# Fitting a minibinder to a Pseudomonas tail fiber assembly protein

The surface this binder covers lies mostly along one helix of a Pseudomonas tail fiber assembly protein. It runs from charged and polar side chains, past a tyrosine, to a hydrophobic stretch of leucine, valine, glycine and alanine. Every structure and binding verdict here comes from computation rather than measurement.

Target sequence: MKYYINRATGEIFAFESDGSQDSYISPGLELLDEKGLAEARAAQEAALRTPEVVLQEANSQRYALLVSAGLRIAPLQYAVDLGEATDAESASLPLWKRYYLAVNRVSDQAGFPATINWPDQPV

Starting binder, 80 residues: SEQEAIEGFRDALKDLIEEELEDEEIKEVLKDVVDIMEQDAEEAIEGNPEERWELMQFYKEVAGQIKKMMLEVAEAEENQ

Predicted structure:
Amino acid sequence: MKYYINRATGEIFAFESDGSQDSYISPGLELLDEKGLAEARAAQEAALRTPEVVLQEANSQRYALLVSAGLRIAPLQYAVDLGEATDAESASLPLWKRYYLAVNRVSDQAGFPATINWPDQPV
Amino acid sequence: SEQEAIEGFRDALKDLIEEELEDEEIKEVLKDVVDIMEQDAEEAIEGNPEERWELMQFYKEVAGQIKKMMLEVAEAEENQ
Repeated sequence: MKYYINRATGEIFAFESDGSQDSYISPGLELLDEKGLAEARAAQEAALRTPEVVLQEANSQRYALLVSAGLRIAPLQYAVDLGEATDAESASLPLWKRYYLAVNRVSDQAGFPATINWPDQPV
Repeated sequence: SEQEAIEGFRDALKDLIEEELEDEEIKEVLKDVVDIMEQDAEEAIEGNPEERWELMQFYKEVAGQIKKMMLEVAEAEENQ
């Protein structure tokens, strides 16, 4: 495969190296060597990783983990409140609650949203 | 206004969650997460009005994830 870029849009195109597709190559496209392709892919990835996207991805993960943890907490809390919790359930509940709080507070970490220390999920 | 659009999205998300839930504790968990999202939305509005559009896409994504989770729970219960 040989690779071309549209510098105006940043789009990367692949064509067969044997010339069978050369008639489809627009005149405005620039041929990339191996270094140029690597640089173009890195730039494309960086452009997709805007500050807004990074924040949205971090919060999407945070909210998903909060829902997951809350759904694990709810039945444990019922069992404890009704006096029907097993010893294992009674031990698990505070671990899951601490996890929930830690996940919610990742937005307070100095590196948030670019670098996040996700808490470990309880076993 | 843009503020009204964000509030309308939050209301629609809450209505969707309530219609999809049968268990009161599940509804409470999802409501708590929606409250967190609303606080984040208020902070974003104060900081940068252009972030409002990104926040609406974000709400749609999270609502979709919540609905998917509820479907997976319902399927697991039916297969027991």

The binder meets this surface with its second and third helices. Each mutant changes the binder and is compared with the template, the best design so far.

## 1. Asp32Pro

Problem: Is predicted binding lower or higher after Asp32Pro?

Solution: Lower. Binder Asp32, in helix 2, only grazes target Tyr100, yet the mutant cannot be placed reliably on the target. Proline lacks a backbone amide hydrogen and probably disturbs the helix.

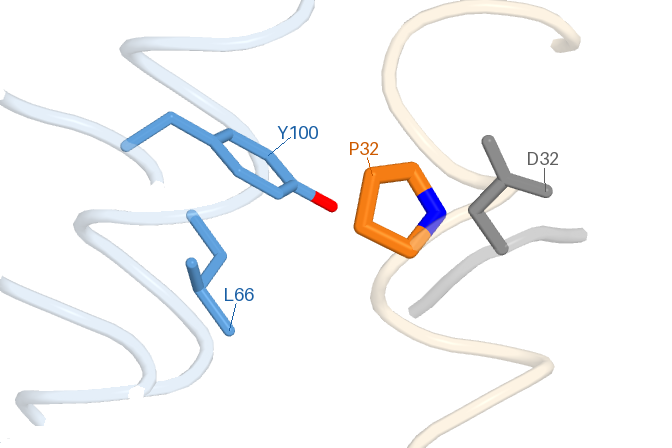
Asp32Pro overlaid on the template's pose, with the old side chain gray, the new one orange, and target Leu66 and Tyr100 blue. Dashes in these pictures mark polar contacts in a single prediction; some don't hold up in repeat predictions, and the text doesn't count them.

## 2. Glu24Pro + Glu61Gln

Problem: Is Glu24Pro + Glu61Gln a help, a hindrance, or neither?

Solution: Neither, really, in the prediction. Binder positions 24 (helix 2) and 61 (helix 3) make no lasting target contact before or after. This proline may be tolerated because it sits near the start of its helix. The template stays.

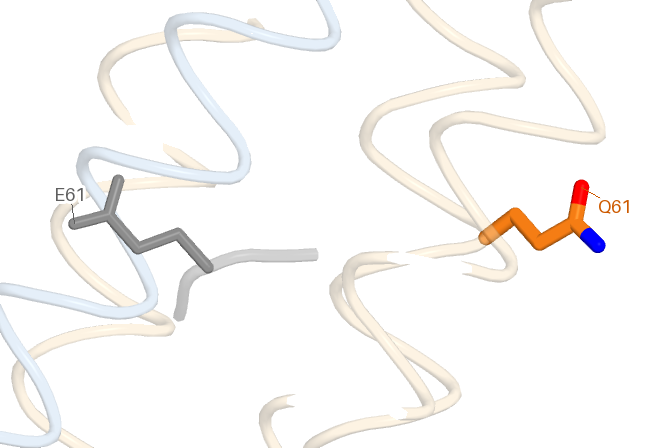
Glu61Gln, with the old binder overlaid on the new pose and no target residue close enough to draw.

## 3. Val62Ile

Problem: What happens to binding when the binder carries Val62Ile?

Solution: It is predicted to stay level. In helix 3, valine rests against target Tyr63, whereas isoleucine just brushes target Ser60. The extra carbon seems to buy nothing, and valine stays.

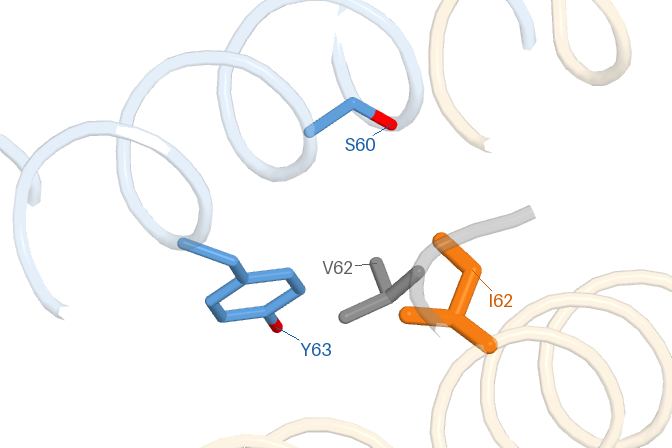
Val62Ile beside target Ser60 and Tyr63.

## 4. Glu25Ser + Asp40Leu

Problem: Does Glu25Ser + Asp40Leu undermine what the template does well?

Solution: Yes, it undermines predicted binding. In helix 2, binder Glu25 lies against target Ala74 and Tyr78. Binder Asp40 forms a salt bridge with target Arg62, and both touches and hydrogen-bonds to target Tyr63. The mutant has no dependable placement. Leucine can make neither polar bond, a plausible cause, though the serine may contribute.

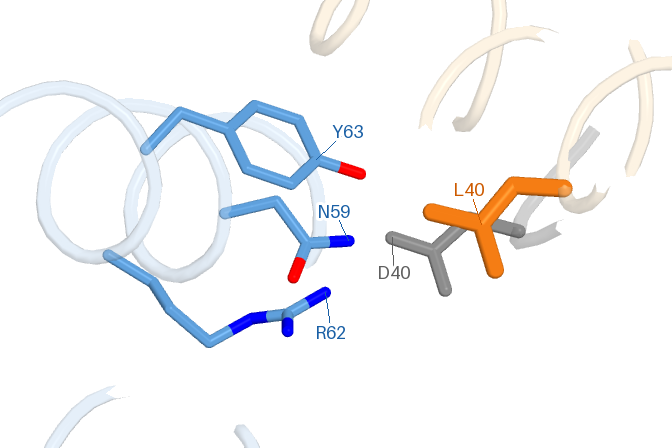
Asp40Leu overlaid on the template's pose, with target Asn59, Arg62 and Tyr63.

## 5. Glu54His + Phe58Tyr

Problem: Is modelled binding lower or higher after Glu54His + Phe58Tyr?

Solution: Higher, and this becomes the template. In helix 3, His54 still touches target Glu52 but loses a backbone hydrogen bond to target Gln56. Binder Phe58 reached target Gln56, Asn59, Ser60 and Tyr63; tyrosine keeps only Gln56, which binder Glu61 now also meets. These contacts do not readily explain the gain.

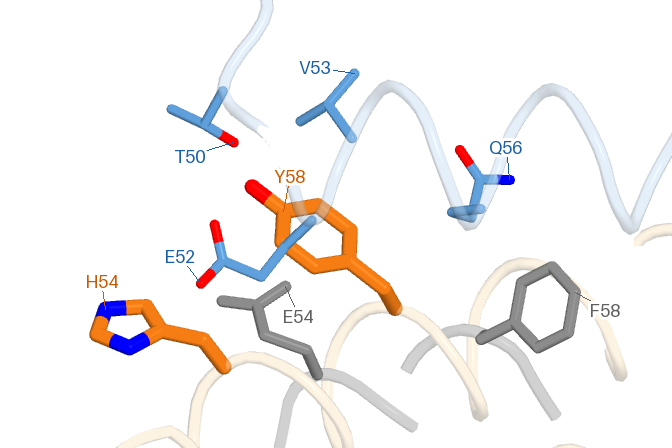
Glu54His + Phe58Tyr, the old binder overlaid on the new pose, with target Thr50, Glu52, Val53 and Gln56.

## 6. Met37Ile + Glu61Gln + Ile66Val

Problem: What is the verdict on Met37Ile + Glu61Gln + Ile66Val: help, hindrance, or neither?

Solution: A major hindrance to predicted binding. In the template, Met37 (helix 2) leans on target Tyr63, binder Ile66 (helix 3) skims that ring, and binder Glu61 meets target Gln56. The mutant's position is uncertain. Branched isoleucine may fit the ring less well than flexible methionine, but its effect is not isolated.

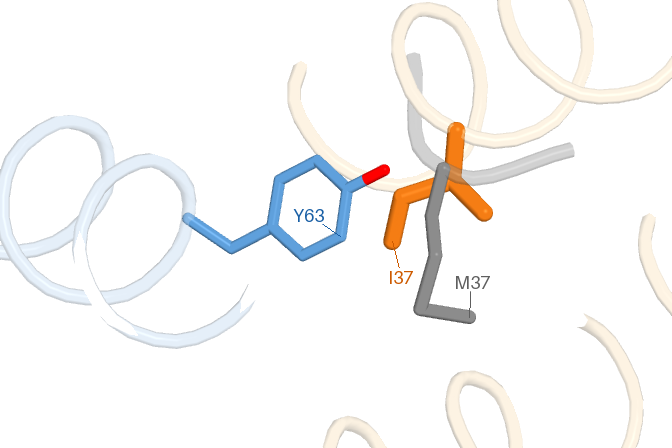
Met37Ile beside target Tyr63.

## 7. Met37Ile + Ala44Val + Gln65Asn

Problem: How does binding respond to Met37Ile + Ala44Val + Gln65Asn?

Solution: It is expected to deteriorate sharply, and no convincing complex emerges. The methionine against target Tyr63 is again replaced, while binder Gln65 (helix 3), which hydrogen-bonds to target Ser60, is shortened. Binder Ala44 (helix 2) had no stable contact. Met37Ile is the suspect shared with the previous mutant, though asparagine may also fall short of the serine.

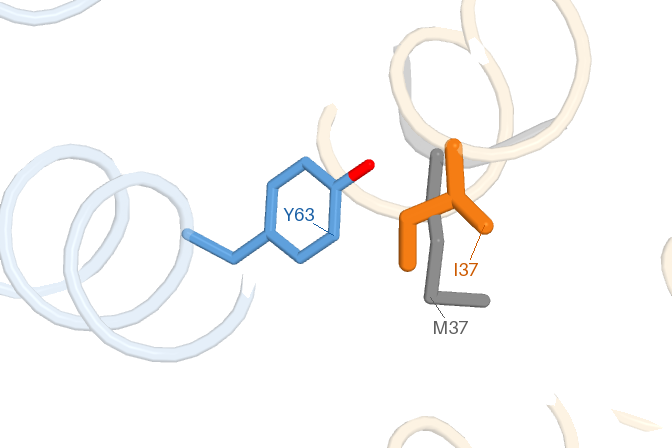
Met37Ile overlaid on the template's pose, with target Tyr63.

## 8. Glu25Arg + Ala44Glu

Problem: Does Glu25Arg + Ala44Glu undercut the template's predicted binding?

Solution: Yes, severely. Binder Glu25 lay against target Ala74 and Tyr78, binder Ala44 had no regular partner, and the mutant cannot be positioned with confidence. Both mutations alter charge along helix 2, but the contacts leave so large a loss unexplained.

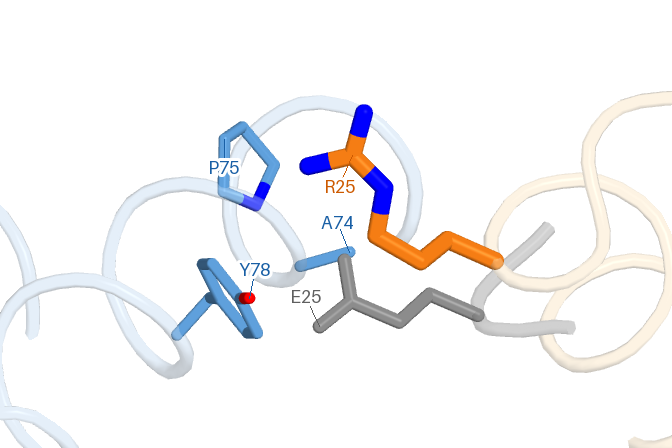
Glu25Arg with target Ala74, Pro75 and Tyr78.

## 9. Val29Ile + Asp40Trp + Val62Phe

Problem: Is computed binding lower or higher after Val29Ile + Asp40Trp + Val62Phe?

Solution: Lower, and the binder sits differently. Its position 29, in helix 2, moves from target Gly70 and Leu71 to Ile73 and Gln77. Binder Trp40 lies on target Ser60, Tyr63 and Ala64, without aspartate's salt bridge and hydrogen bond. Binder position 62 leaves target Tyr63 for Leu71. The added bulk may not fit the original arrangement.

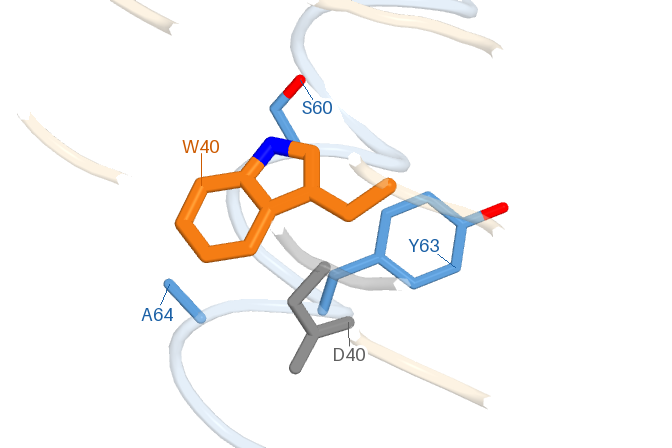
Asp40Trp, the old binder overlaid on the new pose, with target Ser60, Tyr63 and Ala64.

## 10. Ile36His + Glu51Lys + Val62Tyr

Problem: Does Ile36His + Glu51Lys + Val62Tyr help, hinder, or do neither?

Solution: It greatly hinders predicted binding, leaving no trustworthy pose. Binder Ile36 (helix 2) lightly touched target Arg62, Tyr63, Leu66, Tyr100 and Asn104, and the binder's loop residue Glu51 sat near target Glu52. A tyrosine replacing binder Val62 could crowd target Tyr63, though the mutations cannot be separated here.

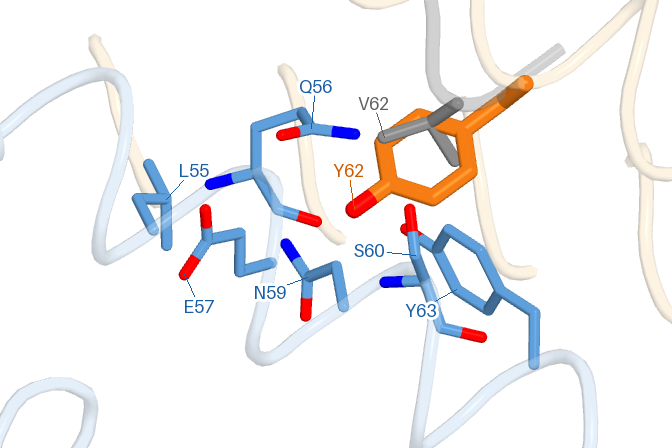
Val62Tyr overlaid on the template's pose, with target Leu55, Gln56, Glu57, Asn59, Ser60 and Tyr63.

## 11. Val62Asn

Problem: What happens to binding when the binder carries Val62Asn?

Solution: It is predicted to improve, giving a new template. Asparagine keeps valine's contact with target Tyr63 and adds a hydrogen bond to target Gln56, although binder Glu61 no longer rests on that glutamine. A compact amide seems to suit this partly polar spot, offering a bond that isoleucine could not.

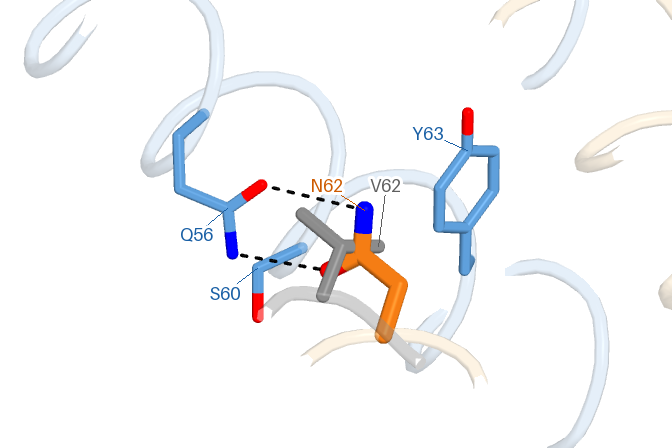
Val62Asn with target Gln56, Ser60 and Tyr63.

## 12. His54Glu

Problem: Does His54Glu undermine the template's predicted binding?

Solution: No, it builds on it, and the reversion is kept. By now binder His54 has no consistent target contact. Glutamate settles against target Glu52, despite their like charges. The packing may outweigh the repulsion, but the contacts offer only a partial explanation.

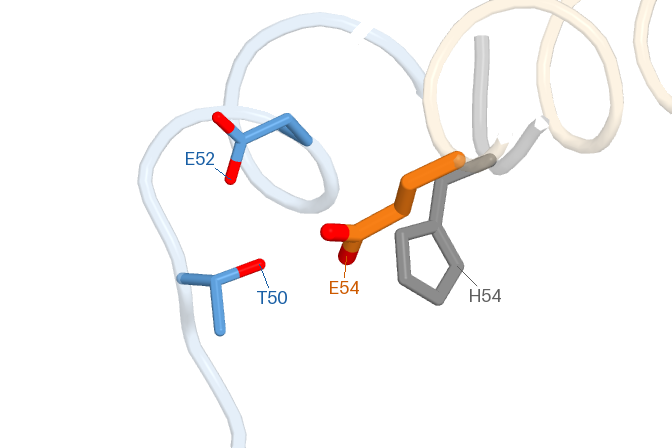
His54Glu with target Thr50 and Glu52.

## 13. Leu30Phe + Glu51Lys + Tyr58Phe

Problem: Is predicted binding lower or higher after Leu30Phe + Glu51Lys + Tyr58Phe?

Solution: Higher, and all three carry forward. Binder Phe30 (helix 2) covers target Val67, as leucine did. Binder Lys51 keeps the contact with target Glu52 while removing a like-charge pairing, and binder position 58 still meets target Glu52, Val53 and Gln56.

Elsewhere, binder Val73 gains target Leu71, and binder Ile36 stops packing against target Leu66. A larger hydrophobic face and reduced repulsion could both contribute.

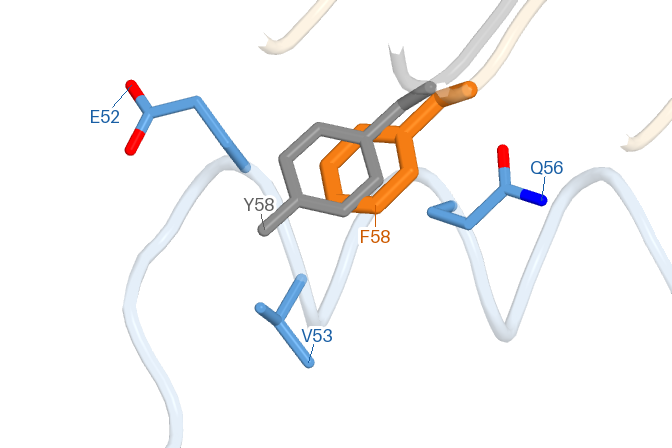
Tyr58Phe with target Glu52, Val53 and Gln56.

## 14. Met37Phe

Problem: Is Met37Phe a help, a hindrance, or neither?

Solution: A large hindrance, by prediction. Phenylalanine retains target Tyr63 and also reaches Val67, but the binder shifts. Hydrogen bonds disappear from binder Asn48 to target Glu52, binder Asn62 to target Gln56, and binder Gln65 to the backbone of target Ser60. The rigid ring apparently gains local contact at the expense of the wider fit.

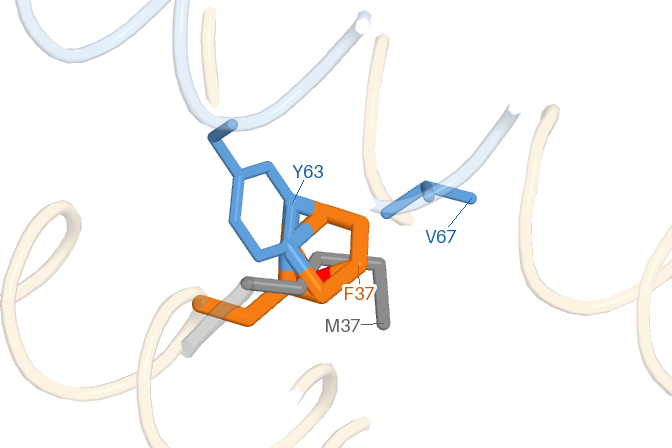
Met37Phe, the old binder overlaid on the new pose, with target Tyr63 and Val67.

## 15. Asp40Glu

Problem: What becomes of binding with Asp40Glu?

Solution: It is predicted to fall steeply, and the binder has no reliable placement. Glutamate keeps the charge but adds a methylene. Aspartate's bonds to target Arg62 and Tyr63 therefore seem to depend on precise reach.

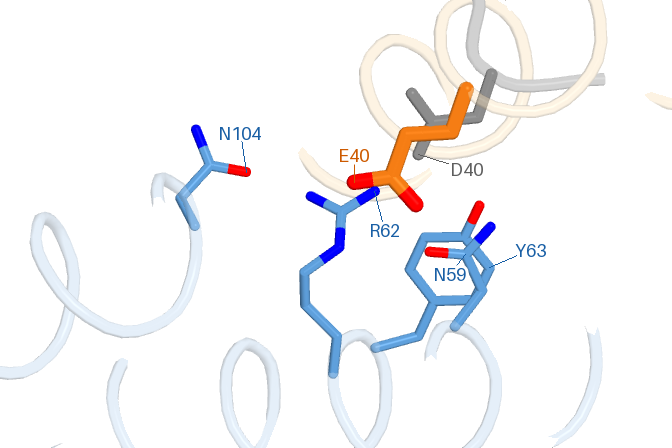
Asp40Glu overlaid on the template's pose, with target Asn59, Arg62, Tyr63 and Asn104.

## 16. Phe58Tyr

Problem: Does Phe58Tyr undermine what the template does well?

Solution: No, predicted binding keeps pace, and the template stays. Either ring lies against target Glu52, Val53 and Gln56, though binder Val73 now loses target Leu71. The hydroxyl seems to matter little, suggesting that mutant 13 owed its gain to one or both of its other mutations.

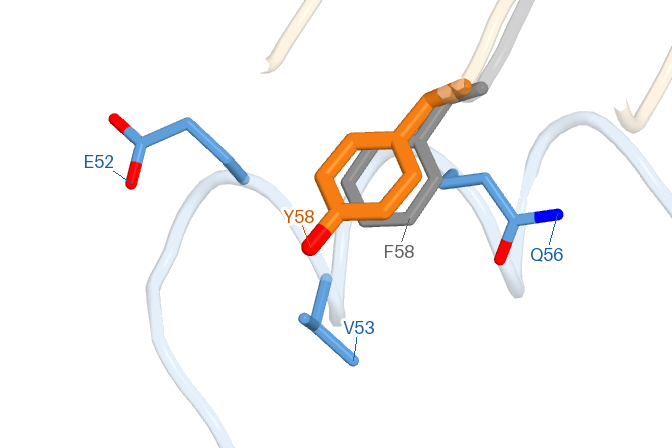
Phe58Tyr with target Glu52, Val53 and Gln56.

## 17. Val33Ile + Ile36Asn + Asn48Glu

Problem: Is modelled binding lower or higher after Val33Ile + Ile36Asn + Asn48Glu?

Solution: Much lower. Binder Ile33 (helix 2) keeps valine's contacts with target Tyr63, Leu66 and Val67. Binder Asn36 hydrogen-bonds to target Asn104, which isoleucine only grazed. In the binder's loop, Glu48 replaces a hydrogen bond to target Glu52 with a like-charge pairing.

Elsewhere, binder Glu25 gains contact with target Ala74, binder Asp32 hydrogen-bonds to target Tyr100, and binder Lys51 forms a salt bridge with target Glu52. However, binder Asp40 stops packing against target Tyr63, and binder Gln65 loses the backbone of target Ser60. Those losses and the repulsion may outweigh the new bonds.

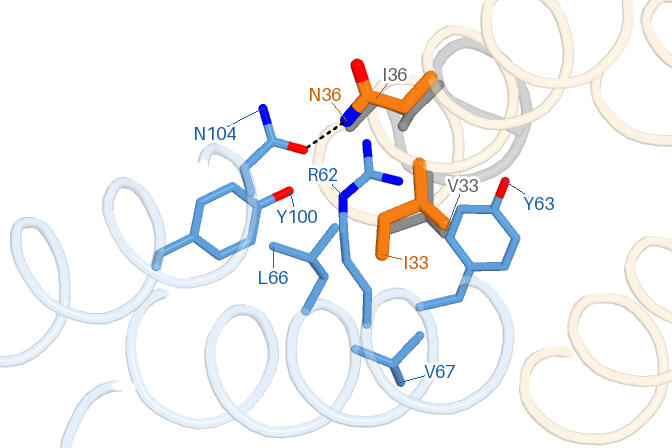
Val33Ile + Ile36Asn with target Arg62, Tyr63, Leu66, Val67, Tyr100 and Asn104.

## What this target wants

The best design is mutant 13, which differs from the start by Leu30Phe + Glu51Lys + Val62Asn. Its predicted binding is far better, and its interface is modelled with confidence.

Final sequence: SEQEAIEGFRDALKDLIEEELEDEEIKEVFKDVVDIMEQDAEEAIEGNPEKRWELMQFYKENAGQIKKMMLEVAEAEENQ

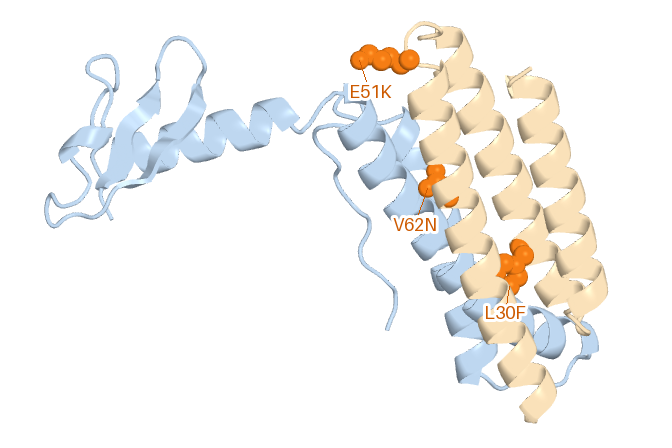
The final complex, with the target pale blue, the binder pale orange, and side chains that differ from the start as orange spheres.

At the centre, the predictions favor binder Asp40 bonded to target Arg62 and Tyr63, with flexible binder Met37 against the tyrosine. Along the target's hydrophobic stretch from Tyr63 to Leu71, they favor nonpolar cover, supplied by binder Ile26, Val29, Phe30, Val33, Met69 and Val73.

At the polar end they favor amides: binder Asn48, Asn62 and Gln65 hydrogen-bond to target Glu52, Gln56 and Ser60, respectively. Binder position 58 accepts phenylalanine or tyrosine. Binder Lys51 and Glu54 both touch target Glu52, so charge alone is an incomplete guide there.

In the binder, the predictions argue against proline at 32, phenylalanine at 37 and even a slightly longer acid at 40. Isoleucine at 37, aromatic rings at 62, glutamate at 48 and replacements of Glu25 also deserve caution, although each fares poorly only in combinations and is never tested alone.